The target was a DUF982 domain-containing protein, or possibly a single domain of it, with this sequence: MNEIIDVKFKMLWNAPVCVAVGGRFTSLVNGPEDAIHFLSVRWPSERGSYYVEAKEKCLAAVSHRATLEAAREAFVMACLEARLIPDDGYVW

Its binding site combined a helical surface (Y50, E69, R72, E73, V76, M77, L80 and E81) with loops carrying N14, A15 and the stretch from I85 to W92.

The starting design was a helical minibinder of 92 residues: SFLEQKIRELEALKSKVSDPKVKEGIQFVISVYEELARVSPNFTQEHSDKFVAMFDEGYRLVKEHSKDEKLILTIRLHKVLFLIAFNQLLNQ

Predicted complex (target, then binder):
């Protein structure tokens, strides 16, 4: 039965969100499930309004009630509020 | 389309702002999406460098002339969303 719940059912963003704790990139968040884990377990900052919205949107995406893109946008906004994406982040 | 949706959202945001420098900042972001729609699928690294500079100028204007935290974060969100999408285009 556990094999029915394998990697192929995991919801993934087409590109990850890079999150920096302490001013460097330390984590890749690959989808709303990863995001819920990060928000719930590894969140290093105060929980503002965008934190709440991100958690709600990522849960909705996992339940197929919101799009993956809407969840990623909400998660990125929470990360920006929490200063987890530095001003010069994503420089390539 | 995604680009049309982002342009509509930003035009609505710009219409609610009275400060001409803040409007100019938002317009830089709109102009990125307009130019991206025009040059796709012939997107190149030179386009990416130009667009990053435009996002940064838009962010500077908004940050320097507005105290609206939500607006400032929204402008940063668009740069992050662009960089996420850009990685996909170059790595296809």
């Amino acid at each position: 039965m556990n094999e029915i719940i394998d990697v192929k059912f995991k919801m993934l963003w087409n590109a990850p969100v890079c999150v920096a704790v302490g001013g460097r990139f330390t984590s890749l968040v690959n989808g709303p499930e990863d995001a819920i884990h990060f928000l719930s377990v590894r969140w290093p900052s105060e929980r503002g309004s965008y934190y709440v919205e991100a958690k709600e949107k990522c849960l909705a995406a996992v339940s197929h009630r919101a799009t993956l893109e809407a969840a990623r946008e909400a998660f990125v906004m929470a990360c920006l509020e929490a200063r987890l994406i530095p001003d010069d982040g994503y420089v390539w | 389309s995604f680009l049309e949706q982002k342009i509509r959202e930003l035009e609505a945001l710009k219409s609610k702002v009275s400060d001409p420098k803040v409007k100019e900042g938002i317009q830089f972001v709109i102009s990125v999406y307009e130019e991206l729609a025009r040059v796709s699928p012939n997107f190149t690294q030179e386009h990416s460098d130009k667009f990053v500079a435009m996002f940064d100028e838009g962010y500077r204007l908004v940050k320097e002339h507005s105290k609206d935290e939500k607006l400032i974060l929204t402008i940063r969100l668009h740069k992050v969303l662009f960089l996420i999408a850009f990685n996909q285009l170059l790595n296809q």

Its fourth helix supplied nearly all of the starting interface, while K6 in the first helix formed a salt bridge with the target's E73. All structures and changes in binding described here were computed, and none was checked by experiment. Each variant was built on the baseline, the best design up to that point, and compared with it. Swaps were always in the binder.

The first variant swapped F to Y at position 2, in the first helix, where the phenylalanine only grazed the target's E73. Predicted affinity increased, and Y2 entered the baseline. The tyrosine lay against target E69, while binder I84 gained contact with target A15 and binder Q88 lost a hydrogen bond to target N14. A ring with a hydroxyl probably suited this acidic patch better than a bare one.

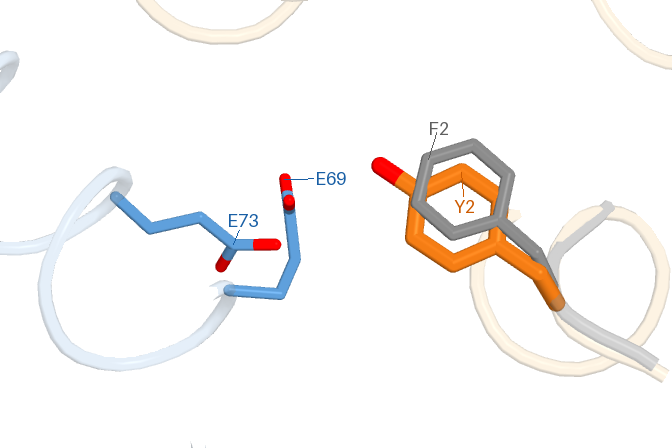
F to Y at position 2 beside target E69 and E73, with the old side chain gray, the new one orange and target residues blue. Dashes in these pictures mark polar contacts in a single prediction; a bond that most other predictions lack is treated as absent in the text.

Next came Y to H at position 2 with R to H at position 76. Y2 had touched target E69, and R76, in the fourth helix, had rested on target L80, hydrogen bonded to the target's I85 backbone and formed a salt bridge with its D87. Predicted binding was weaker. H2 had no stable partner, and H76 touched target L80 and D87 without either polar link. Histidine, shorter and mostly neutral, probably could not replace arginine, though either swap could have contributed.

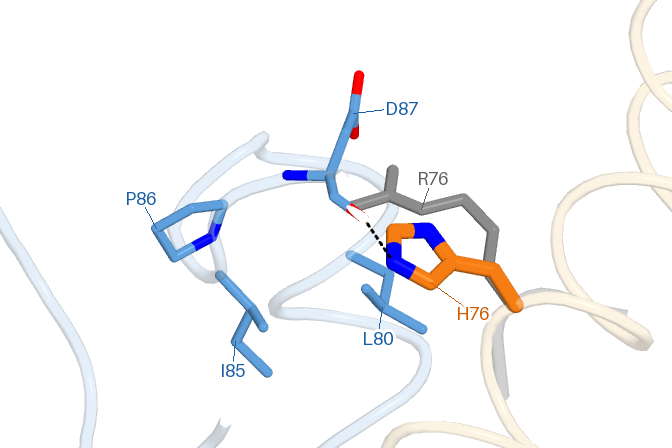
R to H at position 76, with target L80, I85, P86 and D87.

Another variant combined L to W at position 73 and L to R at position 81, both in the fourth helix. L73 had nestled among target Y50, M77 and L80, and L81 had met target E73. Predicted affinity decreased sharply, and the complex could not be modelled reliably. Tryptophan may have overfilled the leucine's niche, but its effect could not be separated from the arginine's.

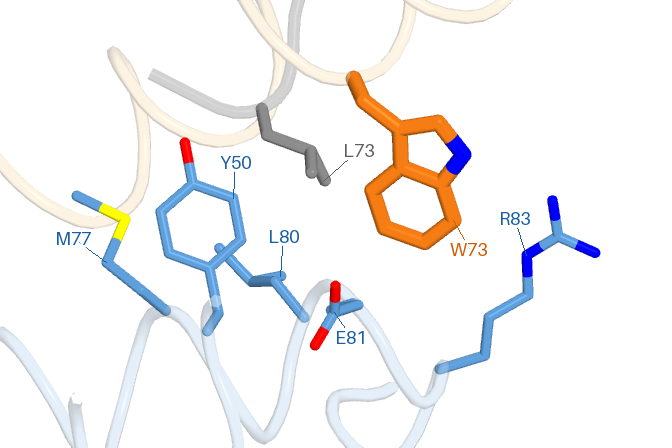
L to W at position 73, with target Y50, M77, L80 and E81.

V to K at position 52, in the third helix, was paired with K to H at position 79, in the fourth. Neither old residue had touched the target consistently. Predicted binding improved, and both swaps were carried forward. The new side chains also lacked lasting contacts, so the interface offered no clear explanation.

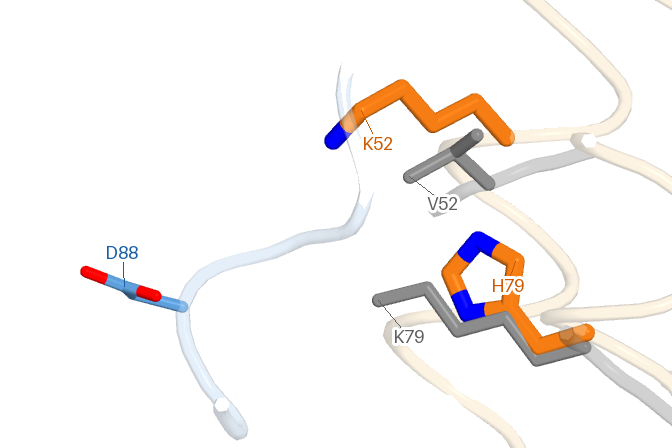
K to H at position 79 and V to K at position 52, with target D88.

Near the end of the fourth helix, N to I at position 87 replaced an asparagine that leaned on target W92. The swap was expected to hurt. Isoleucine still met the tryptophan, but binder L77 lost contact with target E73. A small polar residue may have been better suited to this edge of the interface.

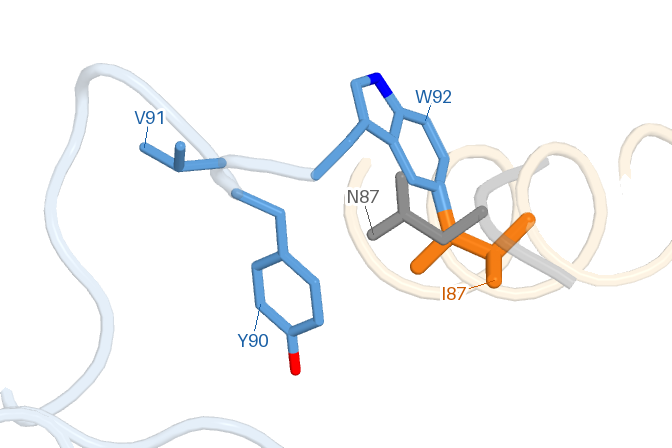
N to I at position 87, with target Y90, V91 and W92.

K to I at position 70 came with L to E at position 77, both in the fourth helix. K70 had only brushed target Y50, whereas L77 had sat against target E73, V76 and M77. Predicted binding was far weaker, with no dependable bound arrangement. A likely cause was the negative charge placed on a hydrophobic patch beside a target glutamate, although the swaps were not tested separately.

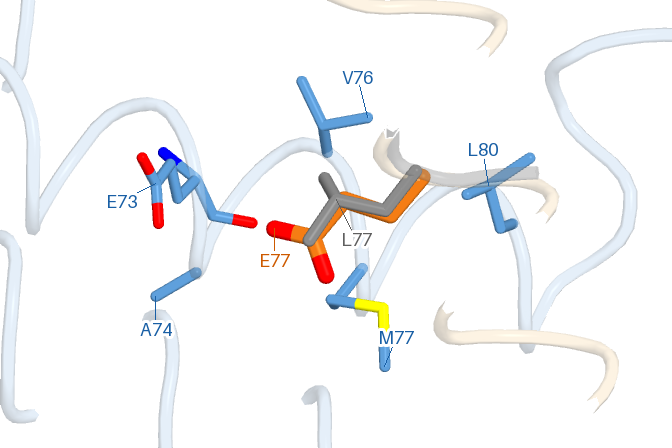
L to E at position 77, overlaid on the earlier design's pose, with target E73, V76, M77 and L80.

H to K at position 79 restored the original lysine in place of a histidine with no regular target partner. Predicted binding was essentially unchanged, so the baseline kept H79. The lysine skimmed target W92, and binder I84 lost contact with target A15. This suggested that the earlier paired gain owed more to K52 than to H79.

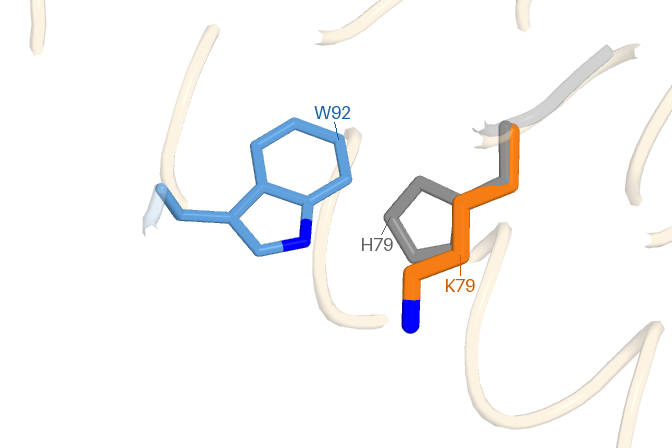
H to K at position 79, with target W92.

The next variant carried K to R at position 50, in the third helix, and Q to N at position 88, in the fourth. K50 had made no lasting contact, while Q88 had touched target N14 and A15 and hydrogen bonded to the N14 backbone. Predicted affinity stayed about the same, and neither swap was kept. R50 found no partner, and the shorter N88 retained only target A15, implying that the hydrogen bond contributed little.

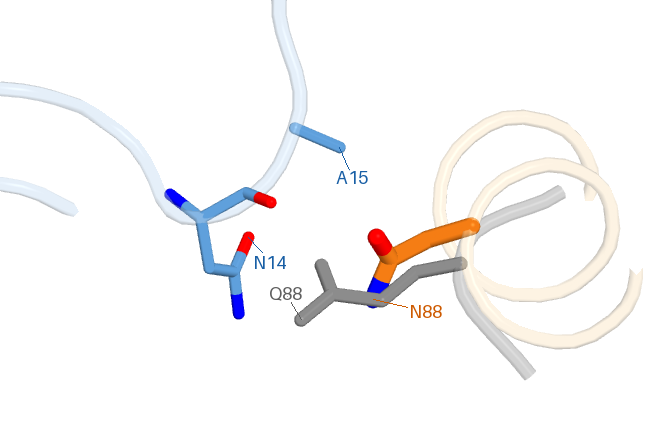
Q to N at position 88, with target N14 and A15.

I to Y at position 84 was tried with Q to H at position 88. In the fourth helix, I84 had contacted target A15 and Y90, one turn from where Q88 met target N14 and A15. The pair was expected to reduce affinity greatly. H88 preserved the glutamine's contacts, Y84 traded target Y90 for R72, and binder Y2 gained a hydrogen bond to target E73. The bulky tyrosine at 84 seemed the likelier cause, though it was not isolated.

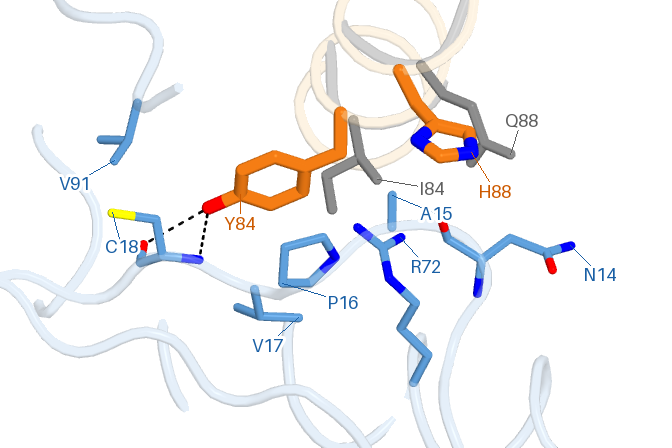
I to Y at position 84 and Q to H at position 88, with target N14, A15 and R72.

A single swap, L to Y at position 77, replaced the leucine lying on target E73, V76 and M77. Predicted affinity fell steeply, and no trustworthy model of the complex emerged. This central spot probably had room for a compact aliphatic group but not for a large ring with a polar tip.

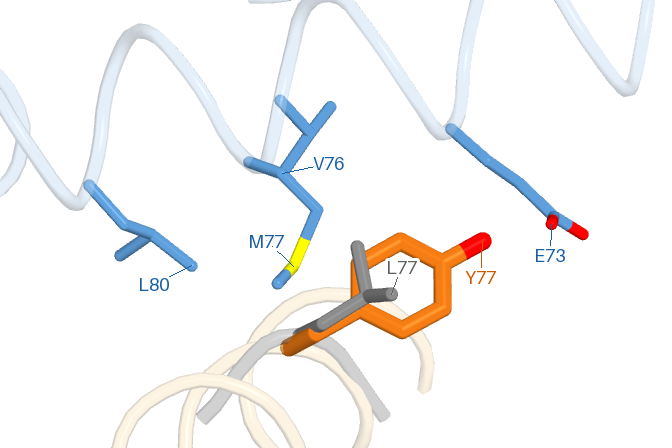
L to Y at position 77, with target E73, V76, M77 and L80.

Three fourth-helix swaps followed together: R to W at position 76, V to I at position 80 and N to K at position 87. R76 had engaged target L80, D87 and the backbone of I85 and P86; V80 had touched target V76 and I85; and N87 had met target W92. Predicted binding was much reduced, and the binder's placement became uncertain. Losing the arginine's polar links while adding bulk plausibly mattered, but no single swap could be blamed.

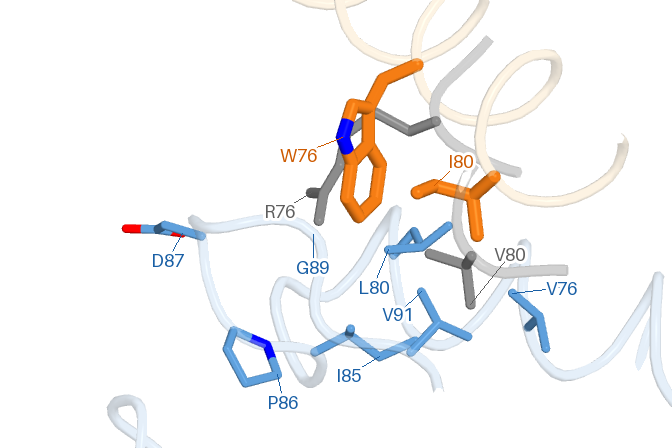
R to W at position 76 and V to I at position 80, with target V76, L80, I85 and D87.

Q to E at position 88 put a charge on the side chain that met target N14 and A15. Predicted binding hardly moved, and Q88 stayed. The glutamate formed a salt bridge with target R72 and a hydrogen bond to the target's A15 backbone, while binder L77 and I84 lost target E73 and A15, respectively. Those losses, or the cost of stripping water from a charge, may have offset the new bridge.

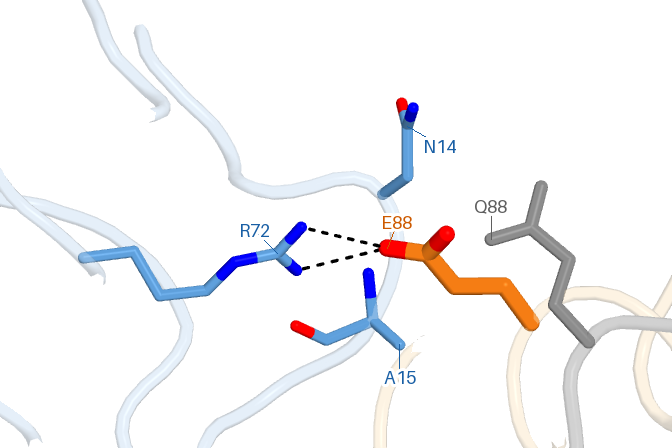
Q to E at position 88, with target N14, A15 and R72.

I to K at position 84 replaced the isoleucine between target A15 and Y90. A large decrease in predicted affinity followed. Lysine reached target A15 and W92 but not Y90, and contacts changed along the helix, with gains at binder K70 and V80 and losses at L77 and Q88. A long cation was probably a poor fit near target R72.

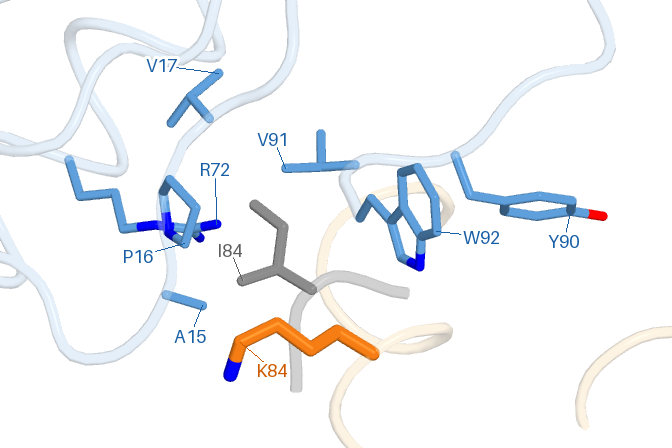
I to K at position 84, with target A15, R72, Y90 and W92.

The same contacts with target A15 and Y90 were at stake in I to W at position 84. Predicted binding was again far weaker. Tryptophan touched target N14, A15 and W92, while binder L77 slipped off target E73 and binder Q88 no longer lay against target N14. Taken with tyrosine and lysine, this pointed to a size limit at position 84.

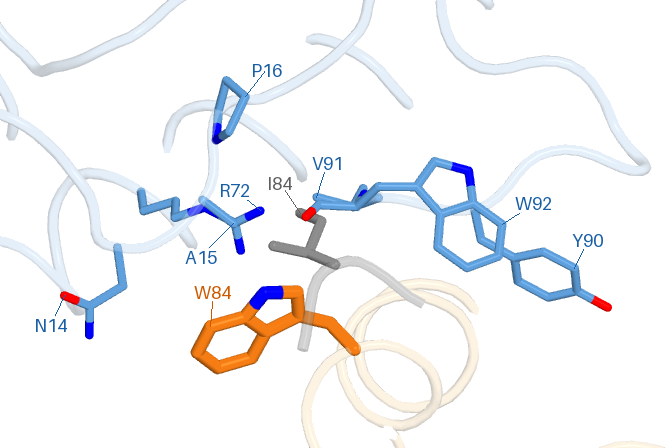
I to W at position 84, with target N14, A15, Y90 and W92.

Another variant combined L to G at position 77, L to A at position 83 and I to S at position 84. L77 had covered target E73, V76 and M77, both L83 and I84 had touched target Y90, and I84 had also met target A15. The set was expected to hurt badly. The binder shifted, G77 and S84 made only glancing contacts, and binder A83 and K52 met target W92. Glycine removes a hydrophobic anchor and tends to loosen helices, which may have outweighed anything the other swaps offered.

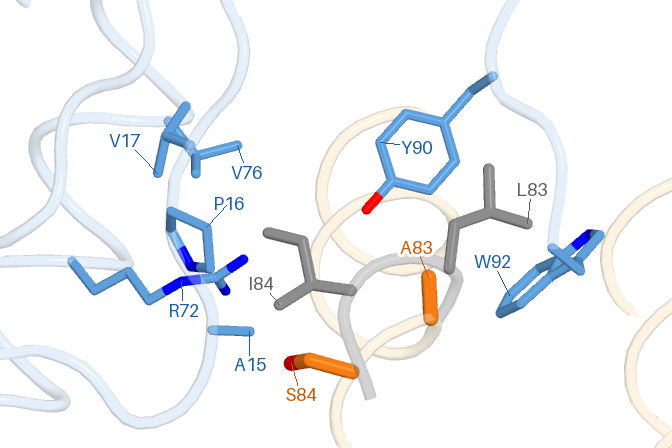
I to S at position 84 and L to A at position 83, with target A15, R72, Y90 and W92.

Y to H at position 2 was then joined by L to N at position 77 and I to N at position 84. In this baseline Y2 had lightly touched target E73, L77 had covered target E73, V76 and M77, and I84 had met target A15 and Y90. Predicted affinity dropped greatly, leaving no reliable structure to inspect. The causes were entangled, but the result again fitted a need for leucine at 77.

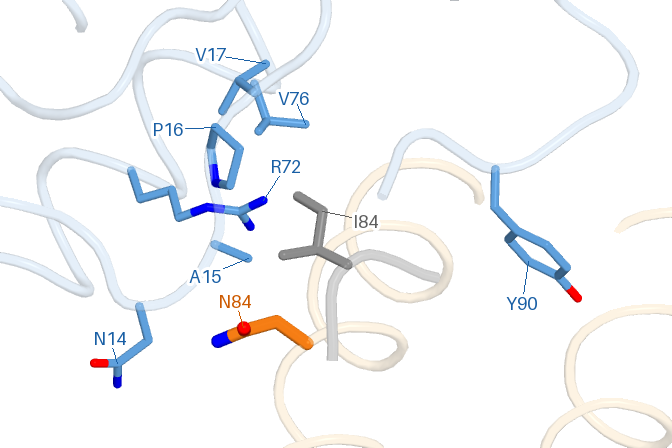
I to N at position 84, with target A15, R72, V76 and Y90.

N to L at position 87 changed the asparagine resting on target W92. Predicted binding was reduced. Leucine held no consistent target contact and, like isoleucine before it, probably left a hydrophobic group where a polar one was more comfortable.

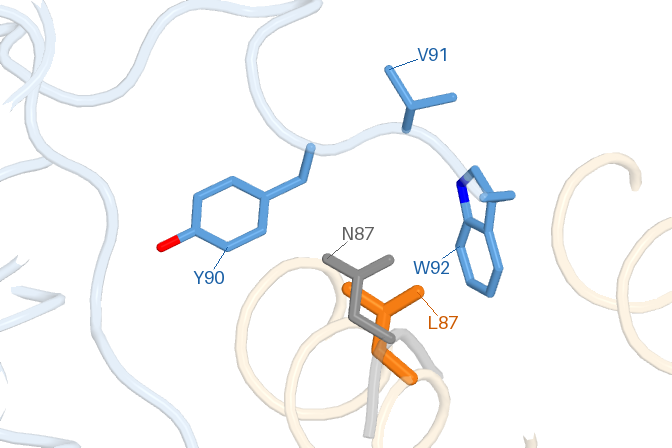
N to L at position 87, with target Y90, V91 and W92.

L to A at position 83, this time alone, shortened a side chain that lay on target Y90. Predicted affinity increased greatly, and A83 joined the baseline. Alanine kept target Y90 and added W92, which also settled against binder K52 and F55 and formed a backbone hydrogen bond with binder S48. Binder Q88 lost some contact with target N14. The smaller residue apparently made room for the target's tryptophan to reach the third helix, a benefit that the earlier triple swap had hidden.

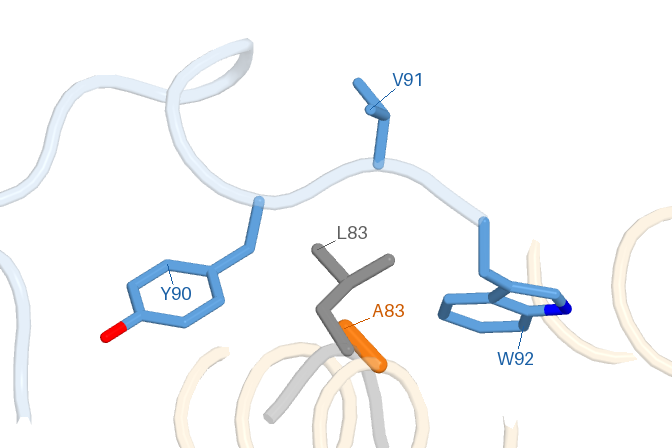
L to A at position 83, with target Y90, V91 and W92.

On that baseline came H to K at position 79, F to L at position 82 and I to S at position 84. H79 had touched target Y90 and W92 and hydrogen bonded to the Y90 backbone; F82 had met target W92; and I84 had contacted target A15, R72 and Y90. Predicted binding was stronger, and all three were kept. K79 lay along target V91 and W92, L82 retained target W92, and S84 hydrogen bonded to target R72. Binder D56 and Y59 gained hydrogen bonds to target W92 and D87, respectively, while the binder's S48 bond and its packing against target Y90 were lost. The new polar links may have more than repaid those losses, though the credit could not be divided among the swaps.

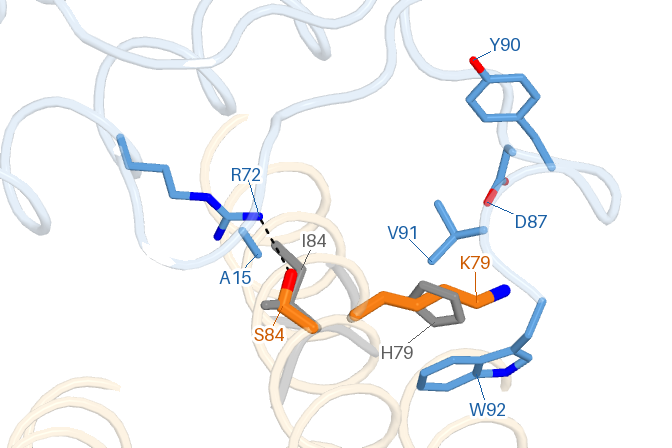
H to K at position 79 and I to S at position 84, with target R72, Y90, V91 and W92.

That variant was the best overall, with a confidently modelled interface and far stronger predicted binding than the start. It differed from the start by Y2, K52, L82, A83 and S84, position 79 having returned to lysine. Its sequence was: SYLEQKIRELEALKSKVSDPKVKEGIQFVISVYEELARVSPNFTQEHSDKFKAMFDEGYRLVKEHSKDEKLILTIRLHKVLLASAFNQLLNQ

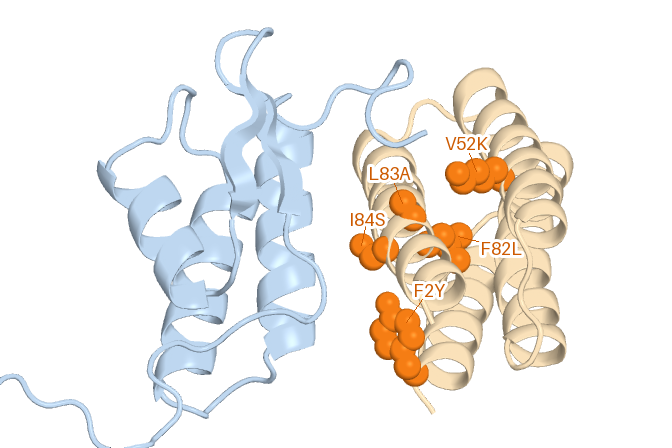
The whole final complex, with the target pale blue, the binder pale orange and side chains that differ from the start as orange spheres.

Against this target, the predictions favored a fourth helix that laid compact hydrophobic residues, L73, L77 and V80, across the target's V76, M77 and L80, with binder R76 securing the target's I85 backbone and D87. They favored alanine at 83, apparently leaving space for target W92 between the third and fourth helices, and tyrosine at 2 near target E69. Position 84 accepted isoleucine or, in the final combination, a serine bonded to target R72. Asparagine was preferred at 87, while 88 tolerated several polar side chains. The choices to avoid were large residues at 84, hydrophobic ones at 87 and replacement of L77, along with the loss of L73, R76 or L81, although those three were changed only alongside other swaps.